# A nanobody against a Sphingobium Rha family protein

The starting nanobody sat with its CDR3 along a strand of the target, a phage regulatory Rha family protein from an unclassified Sphingobium. All structures and binding outcomes here came from computer prediction, not experiment.

Target: MPDTATLPTIWLDSRELAQRFGRRHHNLLKSIDQLLAQCPAAADHVKYSTYPAIAGLGGTRHVRHALVDRIGFTLLAITLGTTQRDIVFDLLMAFEATANPN

Starting nanobody: EVQLVESGGGLVQAGGSLRLSCAASGFTISRETSTWYRQAPGKEREWVAAIYSGGSTDYADSVKGRFTISRDNSKNTVYLQMNSLKPEDTAVYYCNVEIFLSFGIAAEYWGQGTQVTVSS

Here is the predicted structure of the unmutated complex.
């Protein structure tokens, strides 16, 4: 068979990022929106999607979230202006470890 | 080792049908979101259909009513049934899987693609 296995692209979820940086998820999403407004070329490094959430009336509504790859994450960290260097370092190392799972 | 192997492409006359398969190994496909994309020559890659871990499905407007995405968990395989094919459906079709790992990390895998050619 042709080799269909490829190295994966690693993405981090905005929900996890919000938790790690101690920010509300919708505020983190606004920062991603701001990044894309200021740097449209970053669009290749951000994916928006939705996930289902339970509405209070028993229905399902879709709530947005985002995925960022390593470049998207790096640009987001700059946009956030964070001084949480240990969190930024740990997340960058997670990209490296997951890209080389051994 | 994760592998995605597409098959089922070929040449078909307009109005015909094909069933594409994406056989997965190295993970359980029913626990992940599987997506079909397509890319025609000189065009950007286009999202076609998705099947989510819960079994719900979604389709691009251009294929609704003609294409059906499904999954056979016993074969660890996702299918795209393509009916009423049109020349504008001519493209390389790609299987895509996002595997959610711990800590909010997703690994995205692509197959090599399978050619679908629809003659008028």
């Amino acid at each position: 068979m042709p080799d269909t296995a490829t190295l994966p692209t690693i993405w981090l979820d905005s929900r996890e990022l919000a938790q790690r940086f101690g920010r509300r998820h919708h505020n983190l999403l606004k920062s991603i929106d701001q990044l894309l407004a200021q740097c449209p070329a970053a669009a290749d490094h951000v994916k928006y999607s939705t996930y289902p959430a339970i509405a209070g009336l028993g229905g399902t509504r879709h709530v947005r979230h985002a995925l960022v790859d390593r470049i998207g994450f790096t640009l987001l960290a700059i946009t956030l202006g964070t001084t949480q260097r240990d969190i930024v370092f740990d997340l960058l190392m997670a990209f490296e470890a997951t890209a080389n799972p051994n | 080792e994760v592998q995605l192997v597409e098959s089922g492409g070929g040449l078909v006359q307009a109005g015909g049908s094909l069933r594409l398969s994406c056989a997965a190994s190295g993970f359980t496909i029913s626990r992940e979101t599987s997506t079909w994309y397509r890319q025609a020559p000189g065009k950007e890659r286009e999202w076609v259909a998705a099947i989510y871990s819960g079994g719900s499905t979604d389709y691009a407007d251009s294929v609704k009513g003609r294409f059906t995405i499904s999954r056979d968990n016993s074969k660890n395989t996702v299918y795209l049934q393509m009916n009423s094919l049109k020349p504008e459906d001519t493209a390389v079709y790609y299987c895509n899987v996002e595997i959610f790992l711990s800590f909010g990390i997703a690994a995205e895998y692509w197959g090599q693609g399978t050619q679908v050619t629809v003659s008028s």

Residues are numbered sequentially along each chain, not by an antibody scheme. Binder Gly104, Ala106 and Glu108 formed backbone hydrogen bonds with target Asp13, Trp11 and Thr9, respectively. Binder Glu98 and Glu108 made salt bridges to target Lys47, while binder Ile105 lay against target Leu12, and binder Ala107 and Tyr109 against target Pro8.

Each variant was built on the best design so far, called the template, and compared with it.

## CDR3 and the target strand

After Ala107Gly in CDR3, the binder was predicted to hold the target far more loosely. The alanine had rested on target Pro8, and the variant could not be docked reliably. Glycine removes a methyl and frees the backbone, which may have disrupted strand pairing.

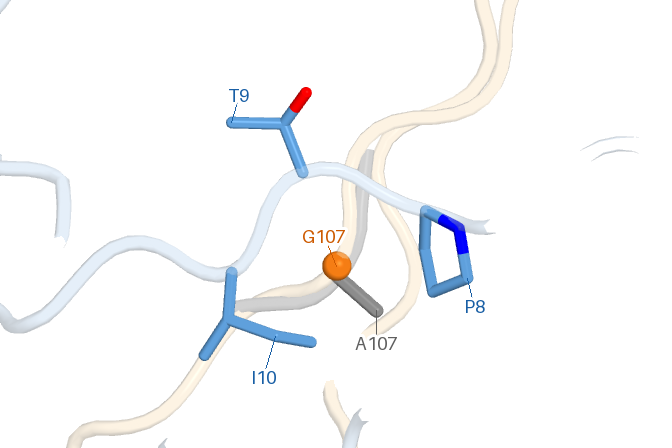
Ala107Gly beside target Pro8, Thr9 and Ile10, with the old side chain gray, the new one orange and target residues blue. These views use one predicted model apiece and draw its polar contacts as dashes; the text counts only contacts that most of the models share.

Modeling suggested that with Ala106Ile, the binder gained affinity. Isoleucine kept the backbone bond to target Trp11 and reached target Leu67. Binder Phe103 and Ile105 gained contacts with target Arg20 and Ala94, respectively, although binder Ala107 lost Pro8. Branched side chains suit strands, which may have helped. This became the template.

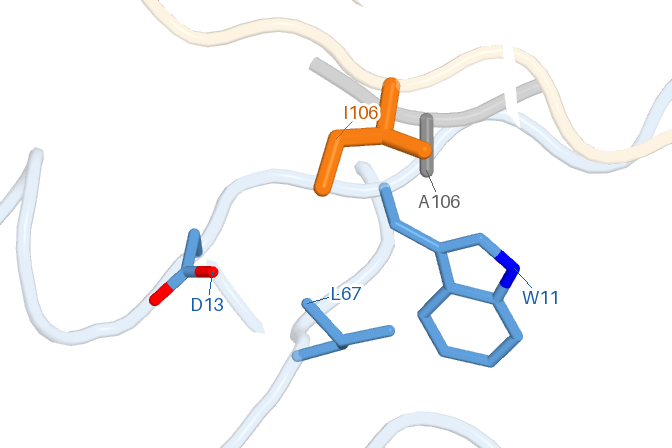
Ala106Ile with target Trp11, Asp13 and Leu67.

The Ile106Phe/Glu108Phe variant was a much weaker predicted binder, with no dependable placement. Besides its Lys47 salt bridge, binder Glu108 had made a second hydrogen bond, to target Trp11. Phenylalanine's side chain can do neither, though added bulk at binder 106 could also have mattered.

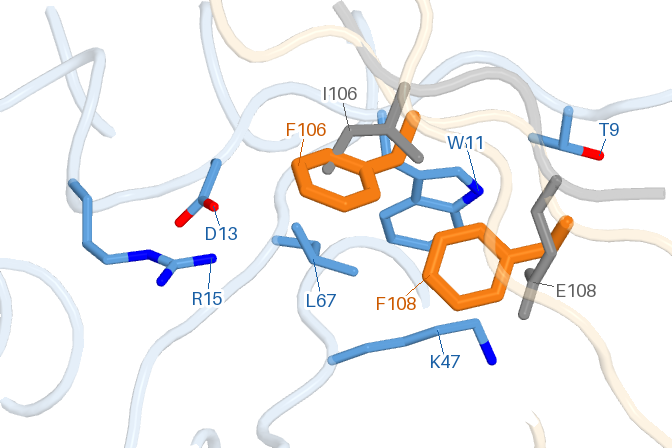
Ile106Phe/Glu108Phe with target Thr9, Trp11, Asp13, Arg15, Lys47 and Leu67.

Tyr109Arg likely made the binder far looser. The CDR3 tyrosine had covered target Thr6 and Pro8, and no clear complex emerged without it. Aromatic rings stack well on proline, so a flexible, charged chain was probably a poor substitute.

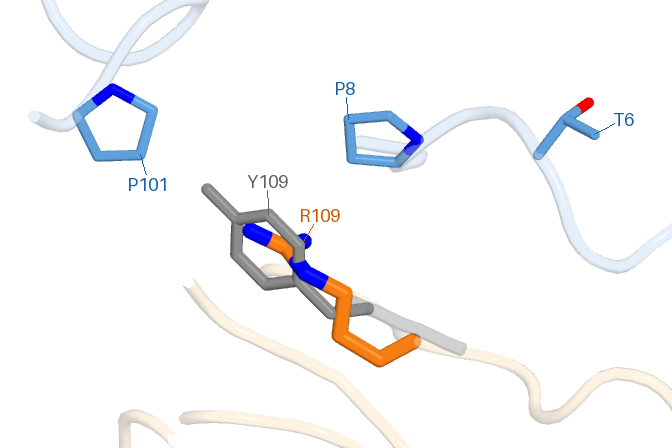
Tyr109Arg with target Thr6, Pro8 and Pro101.

Carrying Ile106Tyr, the binder underperformed the template in predicted binding. The backbone bond to target Trp11 survived, but the Leu67 contact went and the pose shifted, moving binder Phe103 from target Arg20 to Glu16. The ring may have been too large.

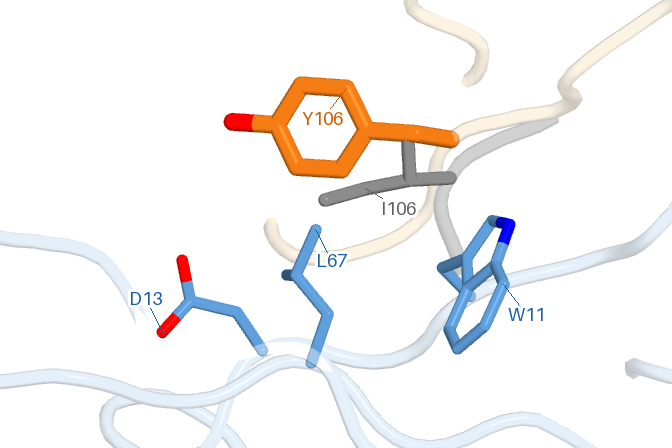
Ile106Tyr with target Trp11, Asp13 and Leu67.

With Ile106Ser, the modeled interaction was essentially undisturbed. Serine kept the backbone bond to target Trp11 but lost Leu67, and the neighboring contact changes seen with isoleucine were reversed. The Leu67 contact thus seemed dispensable, and the contacts don't explain why serine matched isoleucine when alanine had not. The template kept isoleucine.

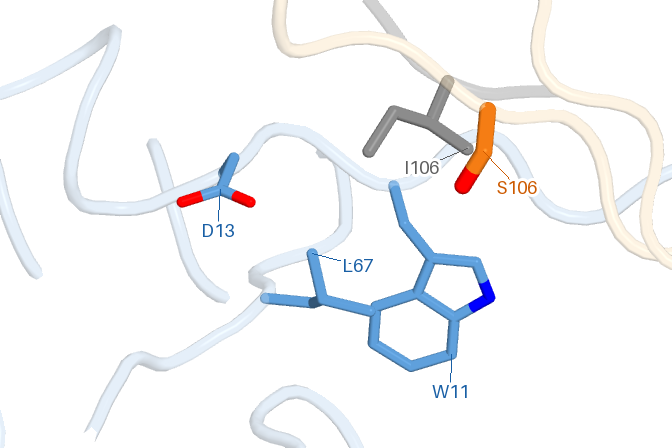
Ile106Ser with target Trp11, Asp13 and Leu67.

## CDR3 flanks and the neighboring loops

After Ile99Val, the binder was expected to hold on about as tightly as the template. Neither side chain made a lasting target contact from this CDR3 position, and isoleucine stayed.

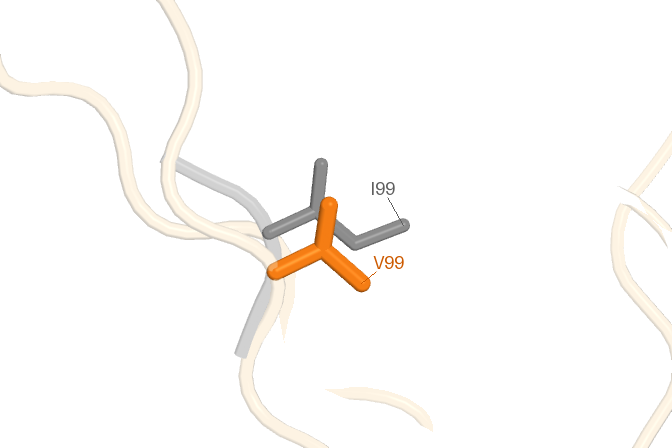
Ile99Val, with no target residue close enough to draw.

Modeling suggested that upon Tyr52Leu/Phe103Glu/Glu108Thr, the binder lost much of its affinity. No reliable pose remained. Binder Tyr52, in CDR2, had made no steady contact, whereas Phe103 had lain against target Arg20 and Ala94. Threonine at binder 108 could not form the salt bridge to target Lys47, but the three effects could not be separated.

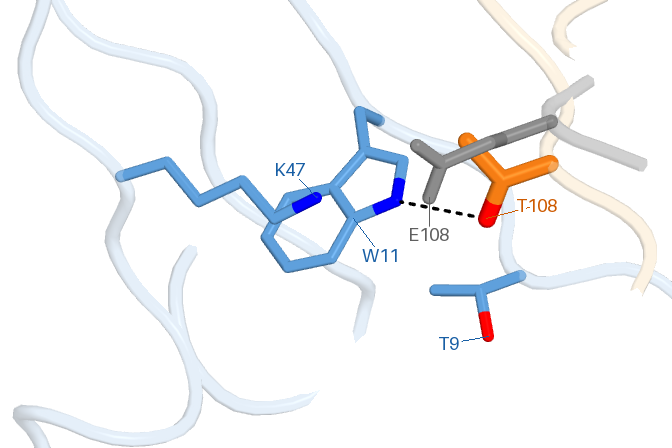
Glu108Thr with target Thr9, Trp11 and Lys47.

The Phe103Tyr/Glu108Gln variant was a far weaker predicted binder, again without a convincing pose. Both mutations were conservative: one added a hydroxyl near target Arg20 and Ala94, and the other removed the charge facing target Lys47. Charge loss was a plausible cause, though it was not isolated.

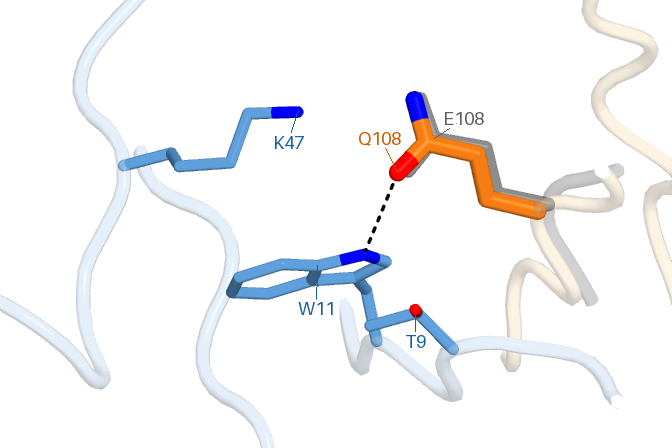
Glu108Gln with target Thr9, Trp11 and Lys47.

Ile105Thr likely made the binder looser. The CDR3 isoleucine had reached target Ala94 and Thr98 on a helix, while threonine met target Ile10 and Leu12 on the strand instead. A smaller, more polar residue presumably filled this hydrophobic space less well.

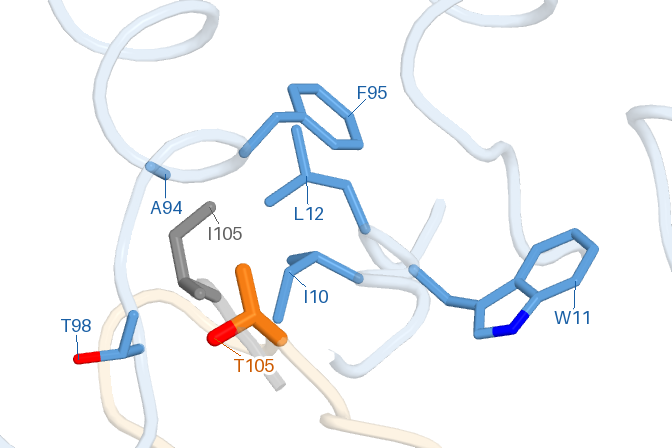
Ile105Thr with target Ile10, Trp11, Leu12, Ala94, Phe95 and Thr98.

Carrying Thr28Asp, the binder roughly matched the template in predicted binding. This CDR1 position had no persistent target contact with either residue, and the mutation was not kept.

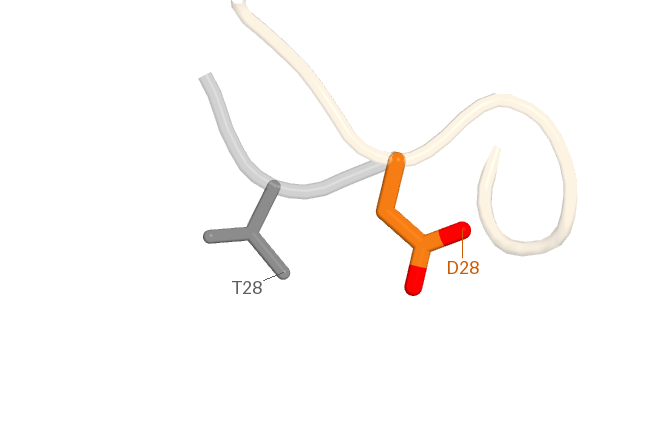
Thr28Asp, with no target residue near enough to show.

## CDR2 and CDR3 across the interface

With Tyr52Phe, the modeled interaction was reinforced. Unlike tyrosine, phenylalanine settled against target Pro52 and His62, perhaps because it had no hydroxyl to accommodate. Binder Asp58 also reached target His62, framework Tyr37 hydrogen-bonded to target Lys47, and binder Ile106 touched target Asp13. This became the template.

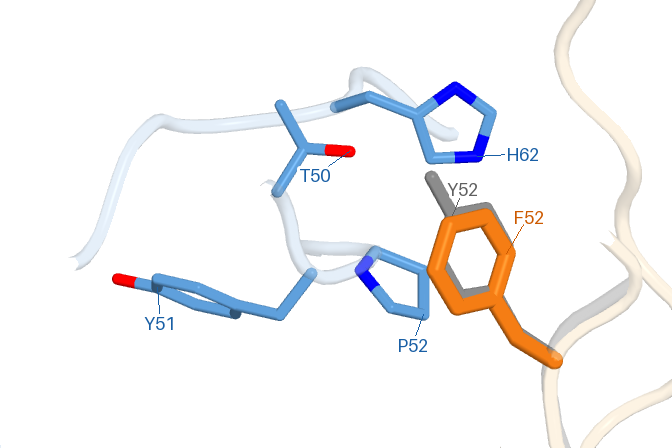
Tyr52Phe with target Thr50, Tyr51, Pro52 and His62, the old binder overlaid on the new pose.

After Ser56Ala/Phe103Ile/Ala107Ser, the binder was predicted to hold on far more loosely, and its placement became uncertain. Alanine removed the CDR2 hydroxyl that had bonded to target His62. Binder Phe103 had only grazed target Leu12, Glu16 and Arg20, and binder Ala107 target Pro8, Thr9 and Ile10. Any of the three mutations could have contributed.

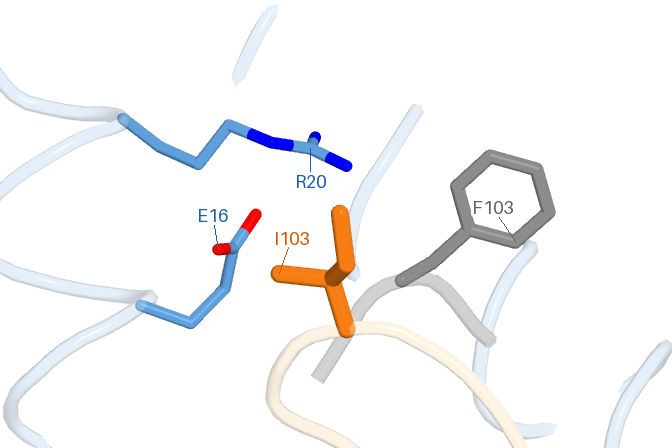
Phe103Ile with target Glu16 and Arg20.

Modeling suggested that upon Asp58Ser/Tyr109Trp, affinity fell sharply. Tryptophan stayed on target Pro8 and added a hydrogen bond to the target Thr6 backbone. However, serine in CDR2 lost target His62, binder Phe52 left target Pro52 and His62, and the Tyr37 bond to target Lys47 vanished. Either mutation might have displaced that side of the binder.

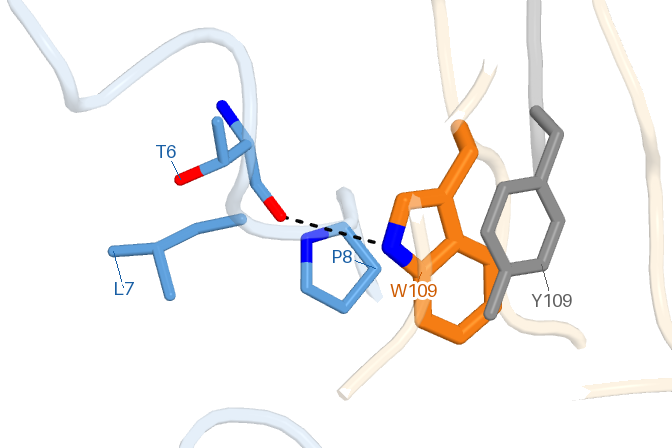
Tyr109Trp with target Thr6, Leu7 and Pro8.

The Phe103Met/Ile105Phe variant was a stronger predicted binder and became the template. Methionine stayed marginal, like its predecessor. Phenylalanine at binder 105 kept target Ile10, Leu12 and Ala94 and traded Thr98 for Phe95, suggesting better hydrophobic filling, though neither mutation was tested alone. Binder Val2 gained a backbone bond to target Thr6, while the binder's Phe52 and Tyr37 contacts were lost.

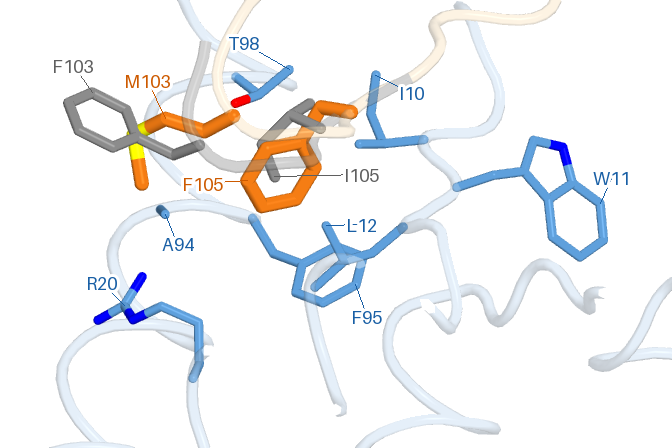
Phe103Met/Ile105Phe with target Ile10, Trp11, Leu12, Arg20, Ala94, Phe95 and Thr98.

Gly54Asp likely made the binder tighter, and it was carried forward. The CDR2 glycine had made no steady contact, but aspartate leaned on target Pro52. Binder Phe52 returned to target Pro52 and His62, and binder Ser56 bonded to His62, suggesting a better-seated loop. Meanwhile, binder Val2 lost target Thr6, and binder Tyr109 lost target Thr6 and Leu7.

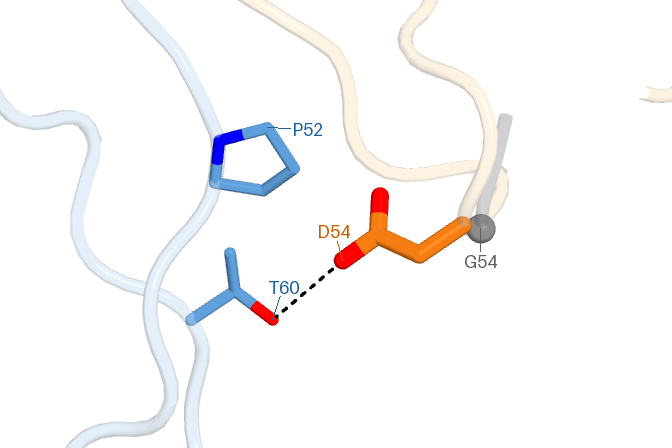
Gly54Asp with target Pro52 and Thr60, the old binder overlaid on the new pose.

Carrying Ala107Thr, the binder fell far short of the template in predicted binding. Alanine had sat on target Pro8, whereas threonine only brushed Pro8, Thr9 and Ile10. Together with the glycine result, this suggested a snug site suited to one methyl group.

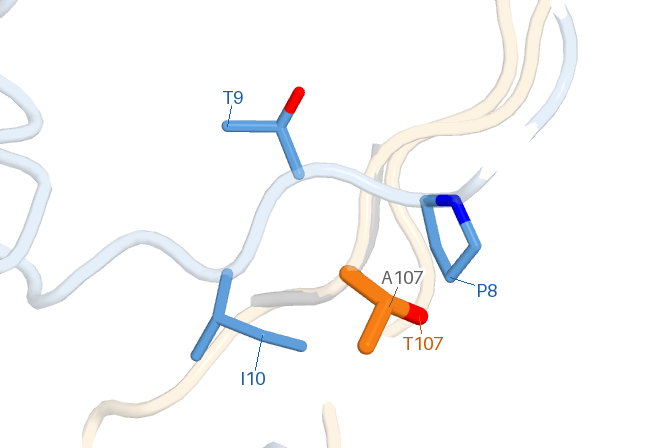
Ala107Thr with target Pro8, Thr9 and Ile10.

With Thr33Asp/Glu98Leu/Met103Leu, the modeled interaction was strengthened, and all three were kept. Binder 33, in CDR1, still made no steady contact, and binder 103 remained marginal. Leucine at binder 98 gave up the salt bridge to target Lys47 and only skimmed target Ser49 and Leu67. Yet binder Tyr37 regained its bond to Lys47 and binder Glu108 pressed against that lysine, perhaps compensating. No single mutation could be credited.

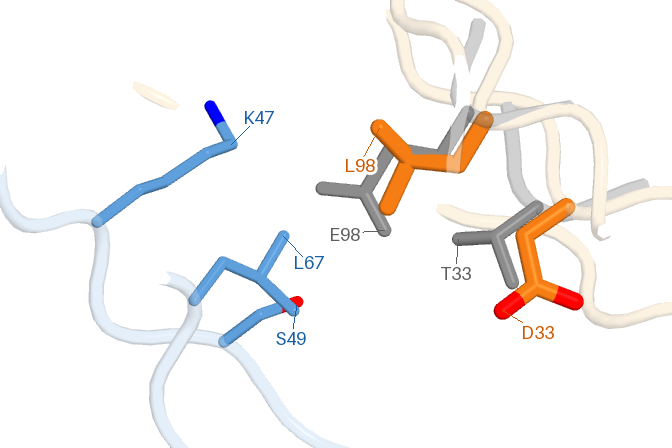
Thr33Asp/Glu98Leu with target Lys47, Ser49 and Leu67.

## The whole interface

That last variant was the best overall, with a confidently modeled interface and far better predicted binding than the start. It carried Thr33Asp/Tyr52Phe/Gly54Asp/Glu98Leu/Met103Leu/Ile105Phe/Ala106Ile, with position 103 originally phenylalanine.

Final nanobody: EVQLVESGGGLVQAGGSLRLSCAASGFTISREDSTWYRQAPGKEREWVAAIFSDGSTDYADSVKGRFTISRDNSKNTVYLQMNSLKPEDTAVYYCNVLIFLSLGFIAEYWGQGTQVTVSS

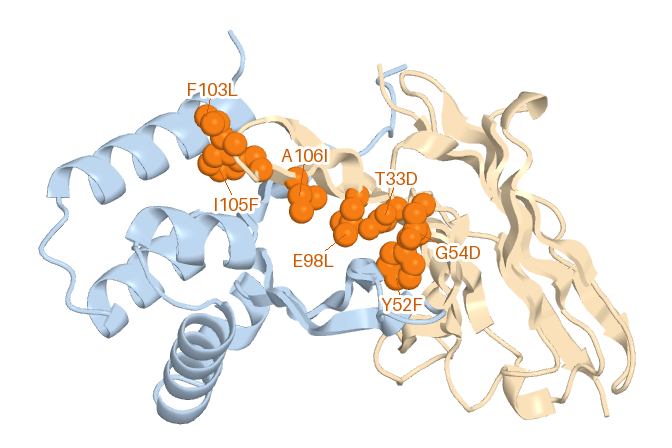
The final complex, with the target pale blue, the binder pale orange and side chains differing from the start as orange spheres.

The predictions favored a CDR3 whose backbone at 104, 106 and 108 paired with target Asp13, Trp11 and Thr9. They favored a large hydrophobe at binder 105 against target Leu12, Ala94 and Phe95, isoleucine or serine at 106, and alanine at 107 with tyrosine at 109 on target Pro8. Target Lys47 was well served by binder Glu108 and Tyr37, without needing Glu98. In CDR2, the favored set was Phe52, Asp54, Ser56 and Asp58, around target Pro52 and His62.

The predictions disfavored threonine at binder 105, tyrosine at 106, glycine or threonine at 107, and arginine at 109. Every variant replacing binder Glu108 also fared much worse, although each carried other mutations.